Researcher: The target is the GmrSD restriction endonucleases N-terminal domain-containing protein from Ferrimonas marina.

Target sequence: MEYRLPQPIDAGKTHETSLQFLHENLINHLKQDGDKGRYDECPGKRYACGFPLPEFQRQAVWAPDQQQRFLHSVCVGIDIGTFNIHASEWDDNGPVRFSGWLIDGQQRLTGLEMFWTNQMPLHGLYWDDLNRTERHRFLRTKFAHRESALWDEGKIRELYNLLAFGGTPHQANERA

Starting minibinder: SSLSDLMSDKFEKAALKFASKHGTDEERDEVQRYIDEFKEEAASNSDSSQSRERLYFIKYNLHHLLKRILYRAQ

Structure prediction before any mutation:
Amino acid sequence: MEYRLPQPIDAGKTHETSLQFLHENLINHLKQDGDKGRYDECPGKRYACGFPLPEFQRQAVWAPDQQQRFLHSVCVGIDIGTFNIHASEWDDNGPVRFSGWLIDGQQRLTGLEMFWTNQMPLHGLYWDDLNRTERHRFLRTKFAHRESALWDEGKIRELYNLLAFGGTPHQANERA
Amino acid sequence: SSLSDLMSDKFEKAALKFASKHGTDEERDEVQRYIDEFKEEAASNSDSSQSRERLYFIKYNLHHLLKRILYRAQ
């Protein structure tokens, strides 16, 4: 019996965590920053909210108004989509390769990091200017993600390309 | 069954072995406490999104504790 449509990609399970998860991950990552030379899951790498960015991801960065529109959407509670990370696993030597890689969502997580680290304001307010109620409400916002357990760079690249280019036309040379 | 996938037997053994080898006694005990907490929450058989989120936070807090141990170890 022949199945003639494309085979499913195991993009992993959905986890409906809140922005609290991302904020905690960023804080934990920043605490480790003073010891960078002793451990680096991805040497010379970029991060977004503490998740390492694979080297094949584009360097393109949202314009400030795009980041503002995303953060506004968080505040008003409309659907902000999902993001994709790779599962984390540990062996005797430390985290297994690919652990915690950010597969999709770089721009949204970068915007959140910039706001949480007071690099840009939202509606004229920096993160540290917010009162406790405002911070709590922001952090309770759901931002679901999928966690893939692919354990293969080629499959991770394939998933990245599908997520990055599947909804918007791009030139072929923009693919990773 | 999907809840148990967050904390495999392999991961549990590796975490405890790593913490025993490189961690302080306090850190080793903390790793064990996270593992116990995970198992207790998973054994409740709650399929609520709230229970799934708690299991997820436990797993990632454990991951960050292990990373702190790794950074401090030479």
């Amino acid at each position: 019996m022949e199945y003639r449509l494309p085979q499913p990609i195991d993009a992993g399970k959905t986890h409906e965590t809140s922005l609290q998860f991302l904020h905690e991950n960023l804080i934990n990552h920043l605490k480790q920053d003073g010891d960078k030379g002793r451990y680096d899951e991805c040497p010379g790498k970029r991060y977004a909210c503490g998740f390492p960015l694979p080297e094949f991801q584009r360097q393109a960065v949202w314009a400030p108004d795009q980041q503002q529109r995303f953060l506004h959407s968080v505040c008003v509670g409309i659907d902000i989509g999902t993001f994709n990370i790779h599962a984390s696993e540990w062996d005797d030597n430390g985290p297994v390769r690919f652990s915690g890689w950010l597969i999709d969502g770089q721009q949204r997580l970068t915007g959140l990091e910039m706001f949480w680290t007071n690099q840009m304001p939202l509606h004229g307010l920096y993160w540290d200017d917010l009162n406790r109620t405002e911070r709590h409400r922001f952090l309770r916002t759901k931002f679901a993600h999928r966690e893939s357990a692919l354990w293969d760079e080629g499959k991770i690249r394939e998933l990245y390309n599908l997520l990055a280019f599947g909804g918007t036309p791009h030139q072929a040379n923009e693919r990773a | 069954s999907s809840l148990s996938d967050l904390m495999s037997d392999k991961f549990e053994k590796a975490a405890l072995k790593f913490a025993s080898k490189h961690g302080t006694d306090e850190e080793r005990d903390e790793v064990q406490r996270y593992i116990d907490e995970f198992k207790e929450e998973a054994a409740s058989n709650s399929d609520s999104s709230q229970s799934r989120e708690r299991l997820y936070f436990i797993k990632y807090n454990l991951h960050h504790l292990l990373k702190r141990i790794l950074y401090r170890a030479q």

Modeller: All structures and binding changes here are computational predictions, not measurements.

Researcher: Explain what F57I does to the starting design's binding.

Modeller: It is predicted to enhance binding. In the binder's third helix, F57 rests against target Q20 and F21. Isoleucine keeps F21 and trades Q20 for E24, while binder N61 gains a hydrogen bond to target N28. The smaller hydrophobic side chain may seat the two helices better. This candidate becomes the template, the design on which further mutations are made.

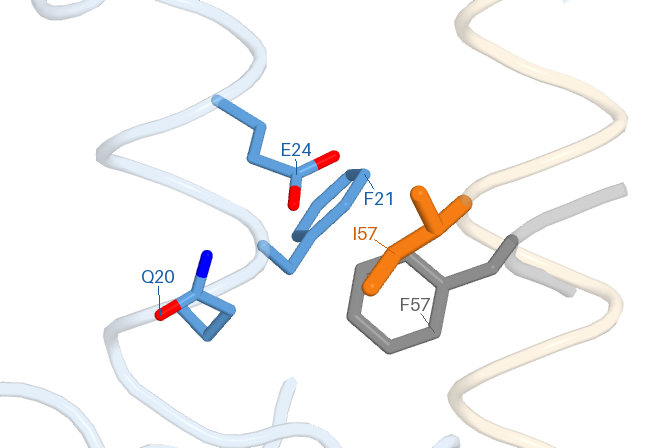
F57I, with the old side chain gray, the new one orange, and target Q20, F21 and E24 blue. Only one of the repeated predictions is pictured each time, with dashes for its possible hydrogen bonds; the discussion ignores those that don't recur across predictions.

Researcher: What would you expect D5E to do to binding strength, if anything?

Modeller: Probably nothing, according to the prediction. Binder loop residue D5 has no stable partner in the template. The longer glutamate makes a salt bridge with target K13, which apparently adds little. The template keeps D5.

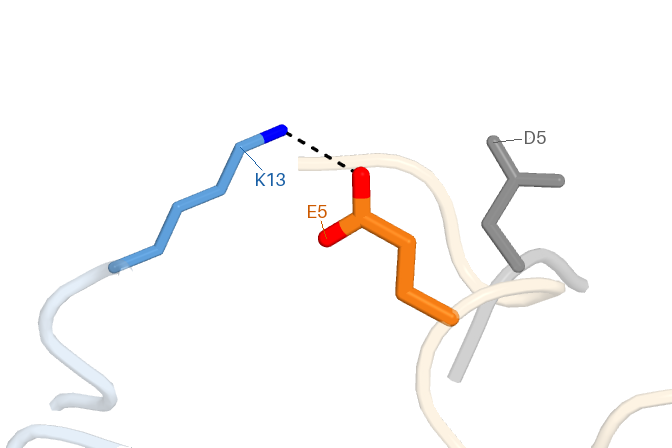
D5E and target K13.

Researcher: Suppose K67Q is introduced. What happens to binding?

Modeller: It is expected to weaken. Binder K67, in the third helix, lies against target Q32 and W90, and glutamine retains only W90. Losing length or positive charge may be responsible, and lysine stays.

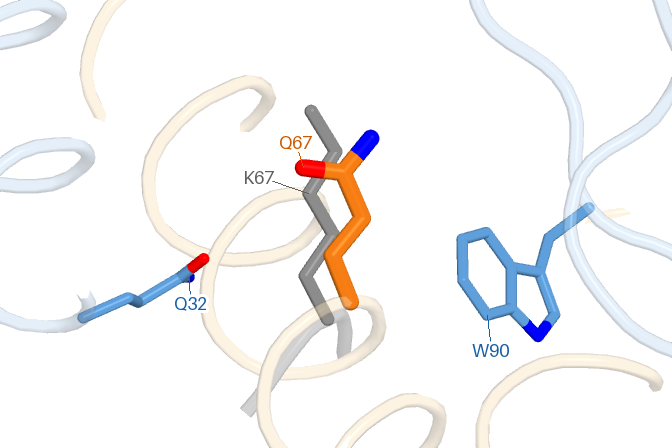
K67Q with target Q32 and W90.

Researcher: Is S8Y an improvement or a regression over the template?

Modeller: A predicted regression. This binder loop serine hydrogen-bonds to target E89, whereas tyrosine finds no lasting contact. Both carry a hydroxyl, but the bulky ring probably holds it too far out to serve.

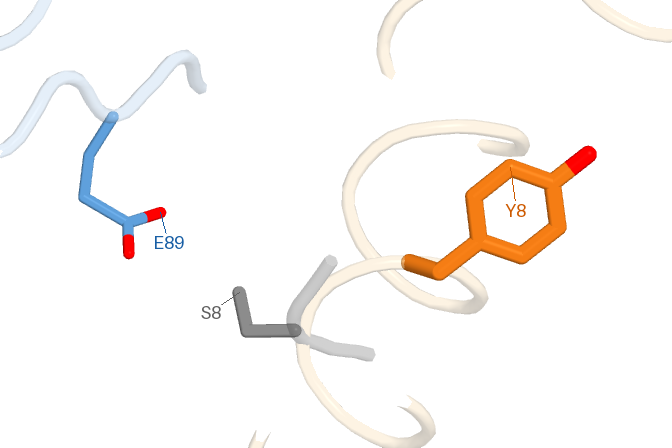
S8Y and target E89.

Researcher: Explain how E53M affects binding.

Modeller: It impairs modelled binding. In the binder's third helix, E53 sits against target T17 and S18, hydrogen-bonding to the serine's backbone and side chain. Methionine touches both residues and target Q20 but gives up those bonds. A greasy side chain may be poorly suited to this polar patch.

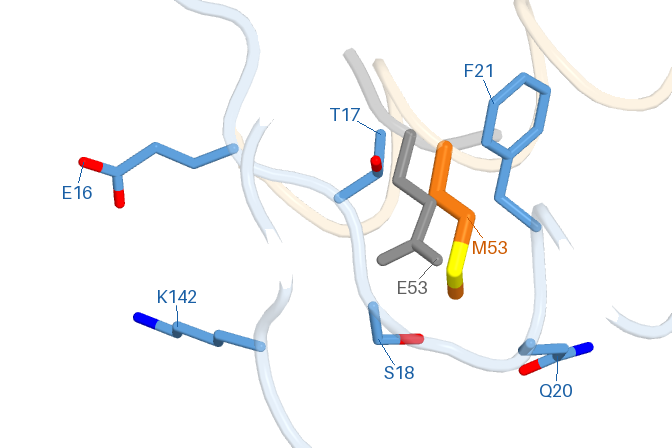
E53M among target residues including T17, S18 and Q20.

Researcher: What effect, if any, would you expect from Y60R?

Modeller: I would expect weaker binding. Binder Y60, midway along the third helix, meets target F21 and F51 and hydrogen-bonds to target E147. Arginine still meets both phenylalanines but bonds to target N25 and S88 instead. A flexible, charged chain plausibly suits these aromatic neighbours less well than a ring does.

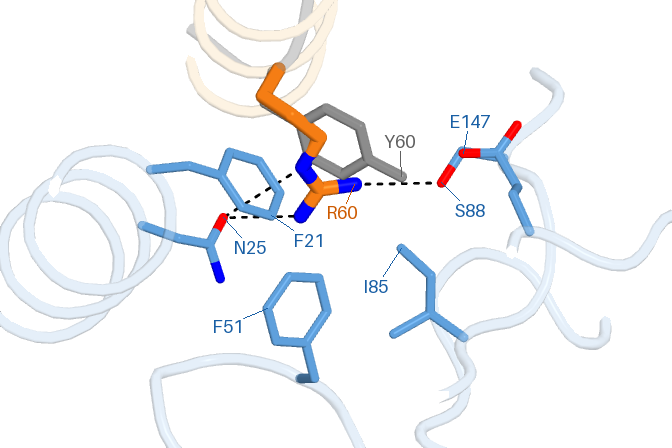
Y60R with target F21, N25, F51, S88 and E147.

Researcher: Suppose the binder carries E53K. What happens then?

Modeller: Little change is predicted, so glutamate stays. Lysine loses the contacts with target T17 and S18 and only grazes target E16. The contacts don't explain why this is tolerated, and it means lost hydrogen bonds alone cannot account for the methionine result.

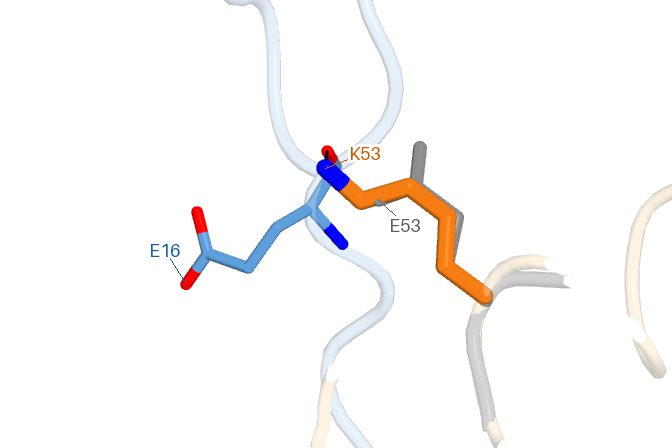
E53K near target E16, with the old binder laid onto the new pose.

Researcher: In terms of binding, is K67R a step forward or back?

Modeller: Neither; it is computed to be on par. Arginine preserves the contacts with target Q32 and W90, consistent with a preference for a long, positive side chain. Elsewhere, the binder gains contact with target D92 and loses it with E89. The template is unchanged.

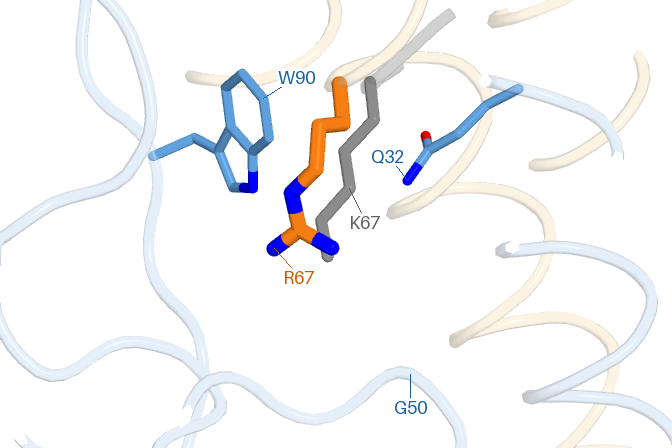
K67R with target Q32, G50 and W90.

Researcher: Explain what K67N does to binding.

Modeller: It greatly impairs predicted binding. The binder can no longer be placed reliably on the target, so there are no trustworthy new contacts to compare. Asparagine is neutral and shorter than glutamine, which fits the inference that reach and charge matter here.

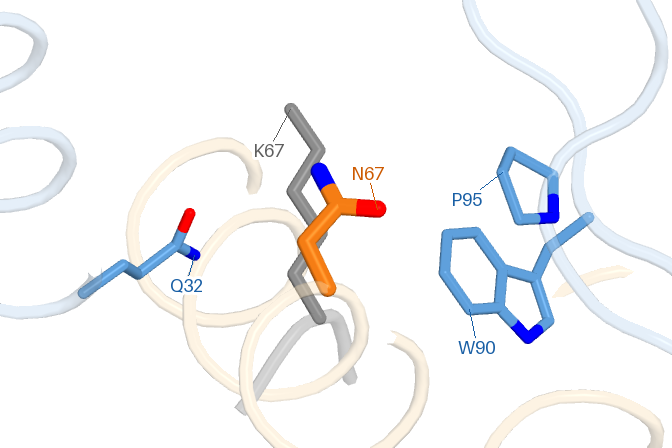
K67N with target Q32, W90 and P95.

Researcher: Would you expect Q74W to alter binding strength?

Modeller: No real change is expected. The binder's terminal glutamine only brushes target Y39, and tryptophan merely skims target R38 and Y39. A large ring probably offers little without a surface to settle against, and it is not adopted.

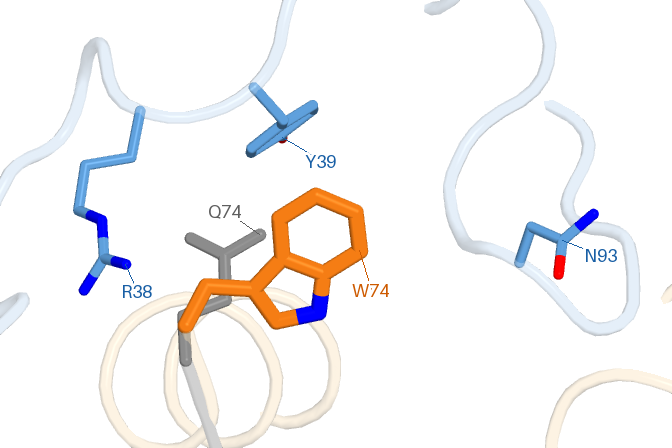
Q74W with target R38, Y39 and N93.

Researcher: Suppose L70H is introduced. How does binding respond?

Modeller: It is predicted to stay about the same. Late in the binder's third helix, L70 contacts target Y39 and W90. Histidine keeps W90 and exchanges Y39 for target P95, possibly an even trade. The template stays as it is.

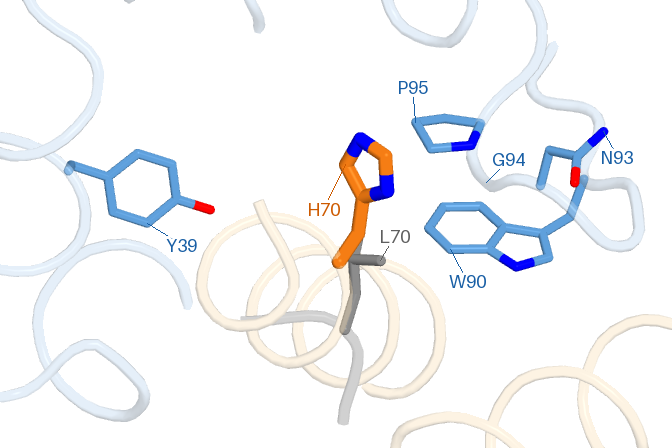
L70H among target residues including Y39, W90 and P95.

Researcher: Is the F11V candidate an improvement or a regression?

Modeller: A regression in modelled binding. F11, in the binder's first helix, spans target E89 and W90, while valine reaches only W90. Binder F18 also loses W90, and binder S8 loses its bond to E89. The large ring may help hold this whole stretch against the target loop.

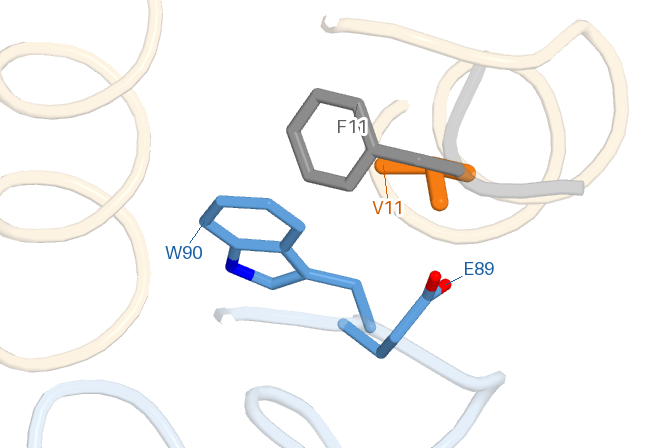
F11V with target E89 and W90.

Researcher: Explain the effect of R68A on binding.

Modeller: It leaves predicted binding essentially unchanged. Binder R68, in the third helix, leans on target Q32, which alanine hardly reaches, and binder D5 regains a salt bridge with target K13. The arginine contact seems dispensable, but with no gain the mutation is not carried forward.

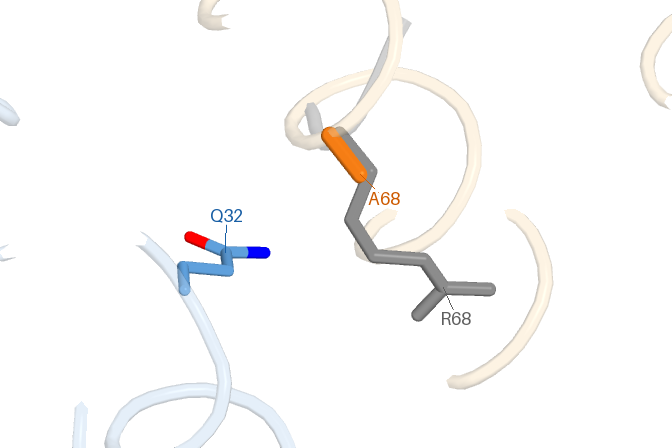
R68A and target Q32.

Researcher: What would you expect L70I to do to binding strength?

Modeller: Probably strengthen it, by the prediction. Isoleucine keeps leucine's contacts with target Y39 and W90 and adds P95, which histidine reaches only while giving up Y39. Branching nearer the backbone may fit this hydrophobic patch better. Contacts also shift in the binder's first helix, where K10 gains target E89 and D91 and K17 loses its salt bridge with target D92, so the benefit may not be purely local. L70I joins F57I in the template.

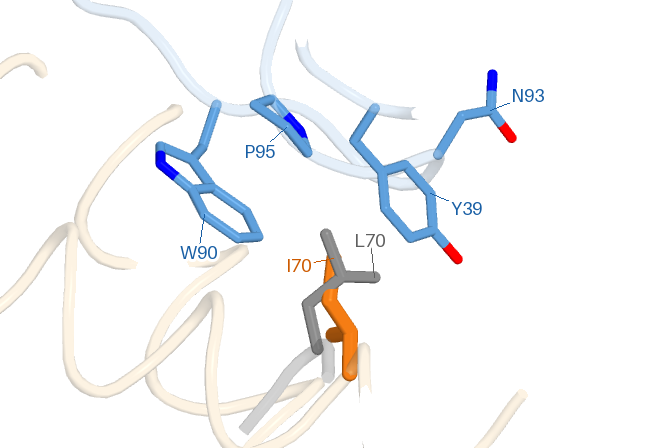
L70I with target Y39, W90, N93 and P95.

Researcher: Suppose Y56L is added. What happens to binding?

Modeller: It is expected to improve. Binder Y56, in the third helix, contacts target H15, F21, H145 and E147, with hydrogen bonds to H15 and E147. Leucine keeps only the packing against H15 and F21, so the contacts alone don't explain the gain. Leucine favors helices, and the tyrosine's bonds may scarcely repay the cost of shedding water. Y56L enters the template.

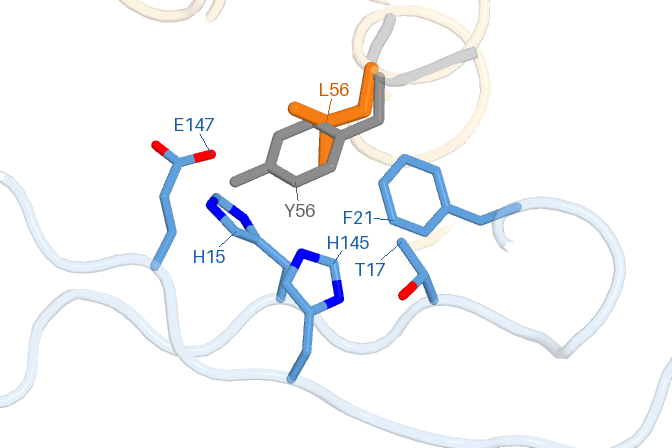
Y56L with target H15, T17, F21, H145 and E147.

Researcher: Against that template, is N61T an improvement or a regression?

Modeller: A computed improvement. Binder N61, also in the third helix, hydrogen-bonds to target N28. Threonine maintains a hydrogen bond and also nestles against that residue, perhaps because it pairs a hydroxyl with a methyl group. The template takes up N61T.

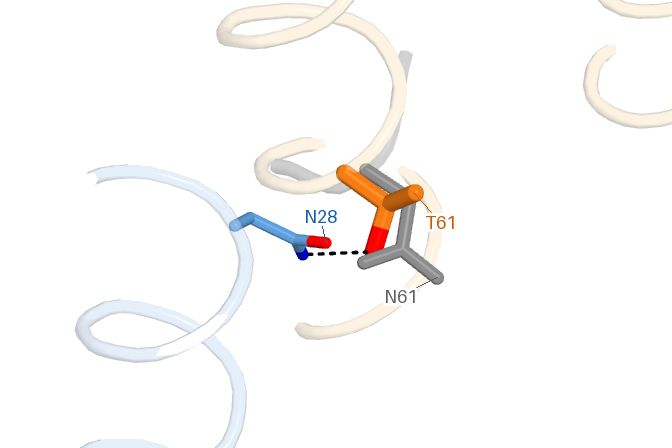
N61T and target N28.

Researcher: Explain what H64N does to binding.

Modeller: It leaves modelled binding about where it is. In the binder's third helix, H64 hydrogen-bonds to target N25 and rests against target N28 and H29. Asparagine keeps all but H29, suggesting that this contact contributes little. Histidine stays.

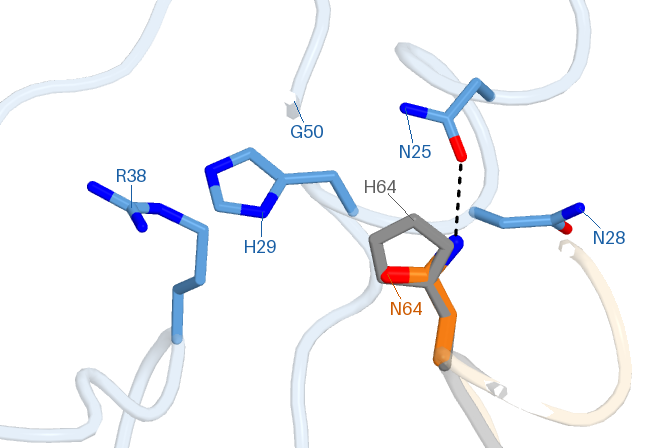
H64N among target residues including N25, N28 and H29.

Researcher: Which design is best overall?

Modeller: The Y56L/F57I/N61T/L70I candidate, which has a confidently modelled interface and is predicted to bind far better than the starting design.

Final sequence: SSLSDLMSDKFEKAALKFASKHGTDEERDEVQRYIDEFKEEAASNSDSSQSRERLLIIKYTLHHLLKRIIYRAQ

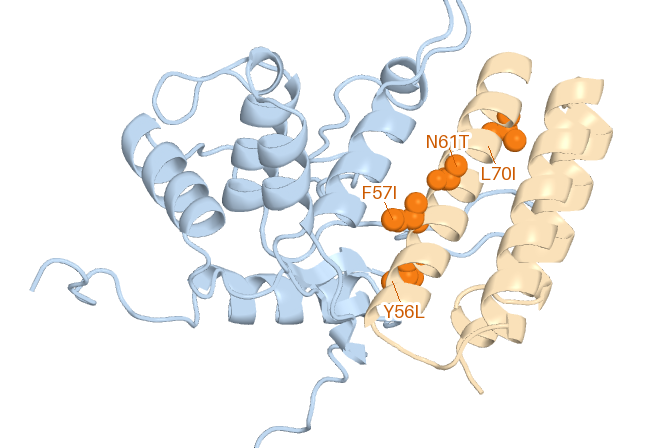
The final complex, with the target pale blue, the binder pale orange, and the Y56L/F57I/N61T/L70I side chains as orange spheres.

Researcher: What does this target want from a binder?

Modeller: The predictions favor covering two aromatic centres on the target, F21 and W90. Around F21, they prefer compact aliphatic side chains at binder positions 56 and 57, and tyrosine over arginine at 60. Around W90, the binder gathers F11, A14, F18, H63, L66, K67 and I70. There the predictions favor a large ring at 11, isoleucine at 70, and a long, positive side chain at 67, where lysine forms a salt bridge with target E41 in the final model.

At the polar contacts, they favor serine at binder position 8 for target E89 and threonine at 61 for target N28. Either histidine or asparagine at 64 can bond to target N25. Position 53 accepts glutamate or lysine, though only glutamate bonds to target S18.

The predictions disfavor shorter, neutral side chains at 67, especially asparagine, along with valine at 11, tyrosine at 8, methionine at 53 and arginine at 60. An added salt bridge at 5 or more bulk at 74 brings no computed benefit. The predicted gains all come from the binder's third helix, apparently by refining the fit of side chains that already touch the target.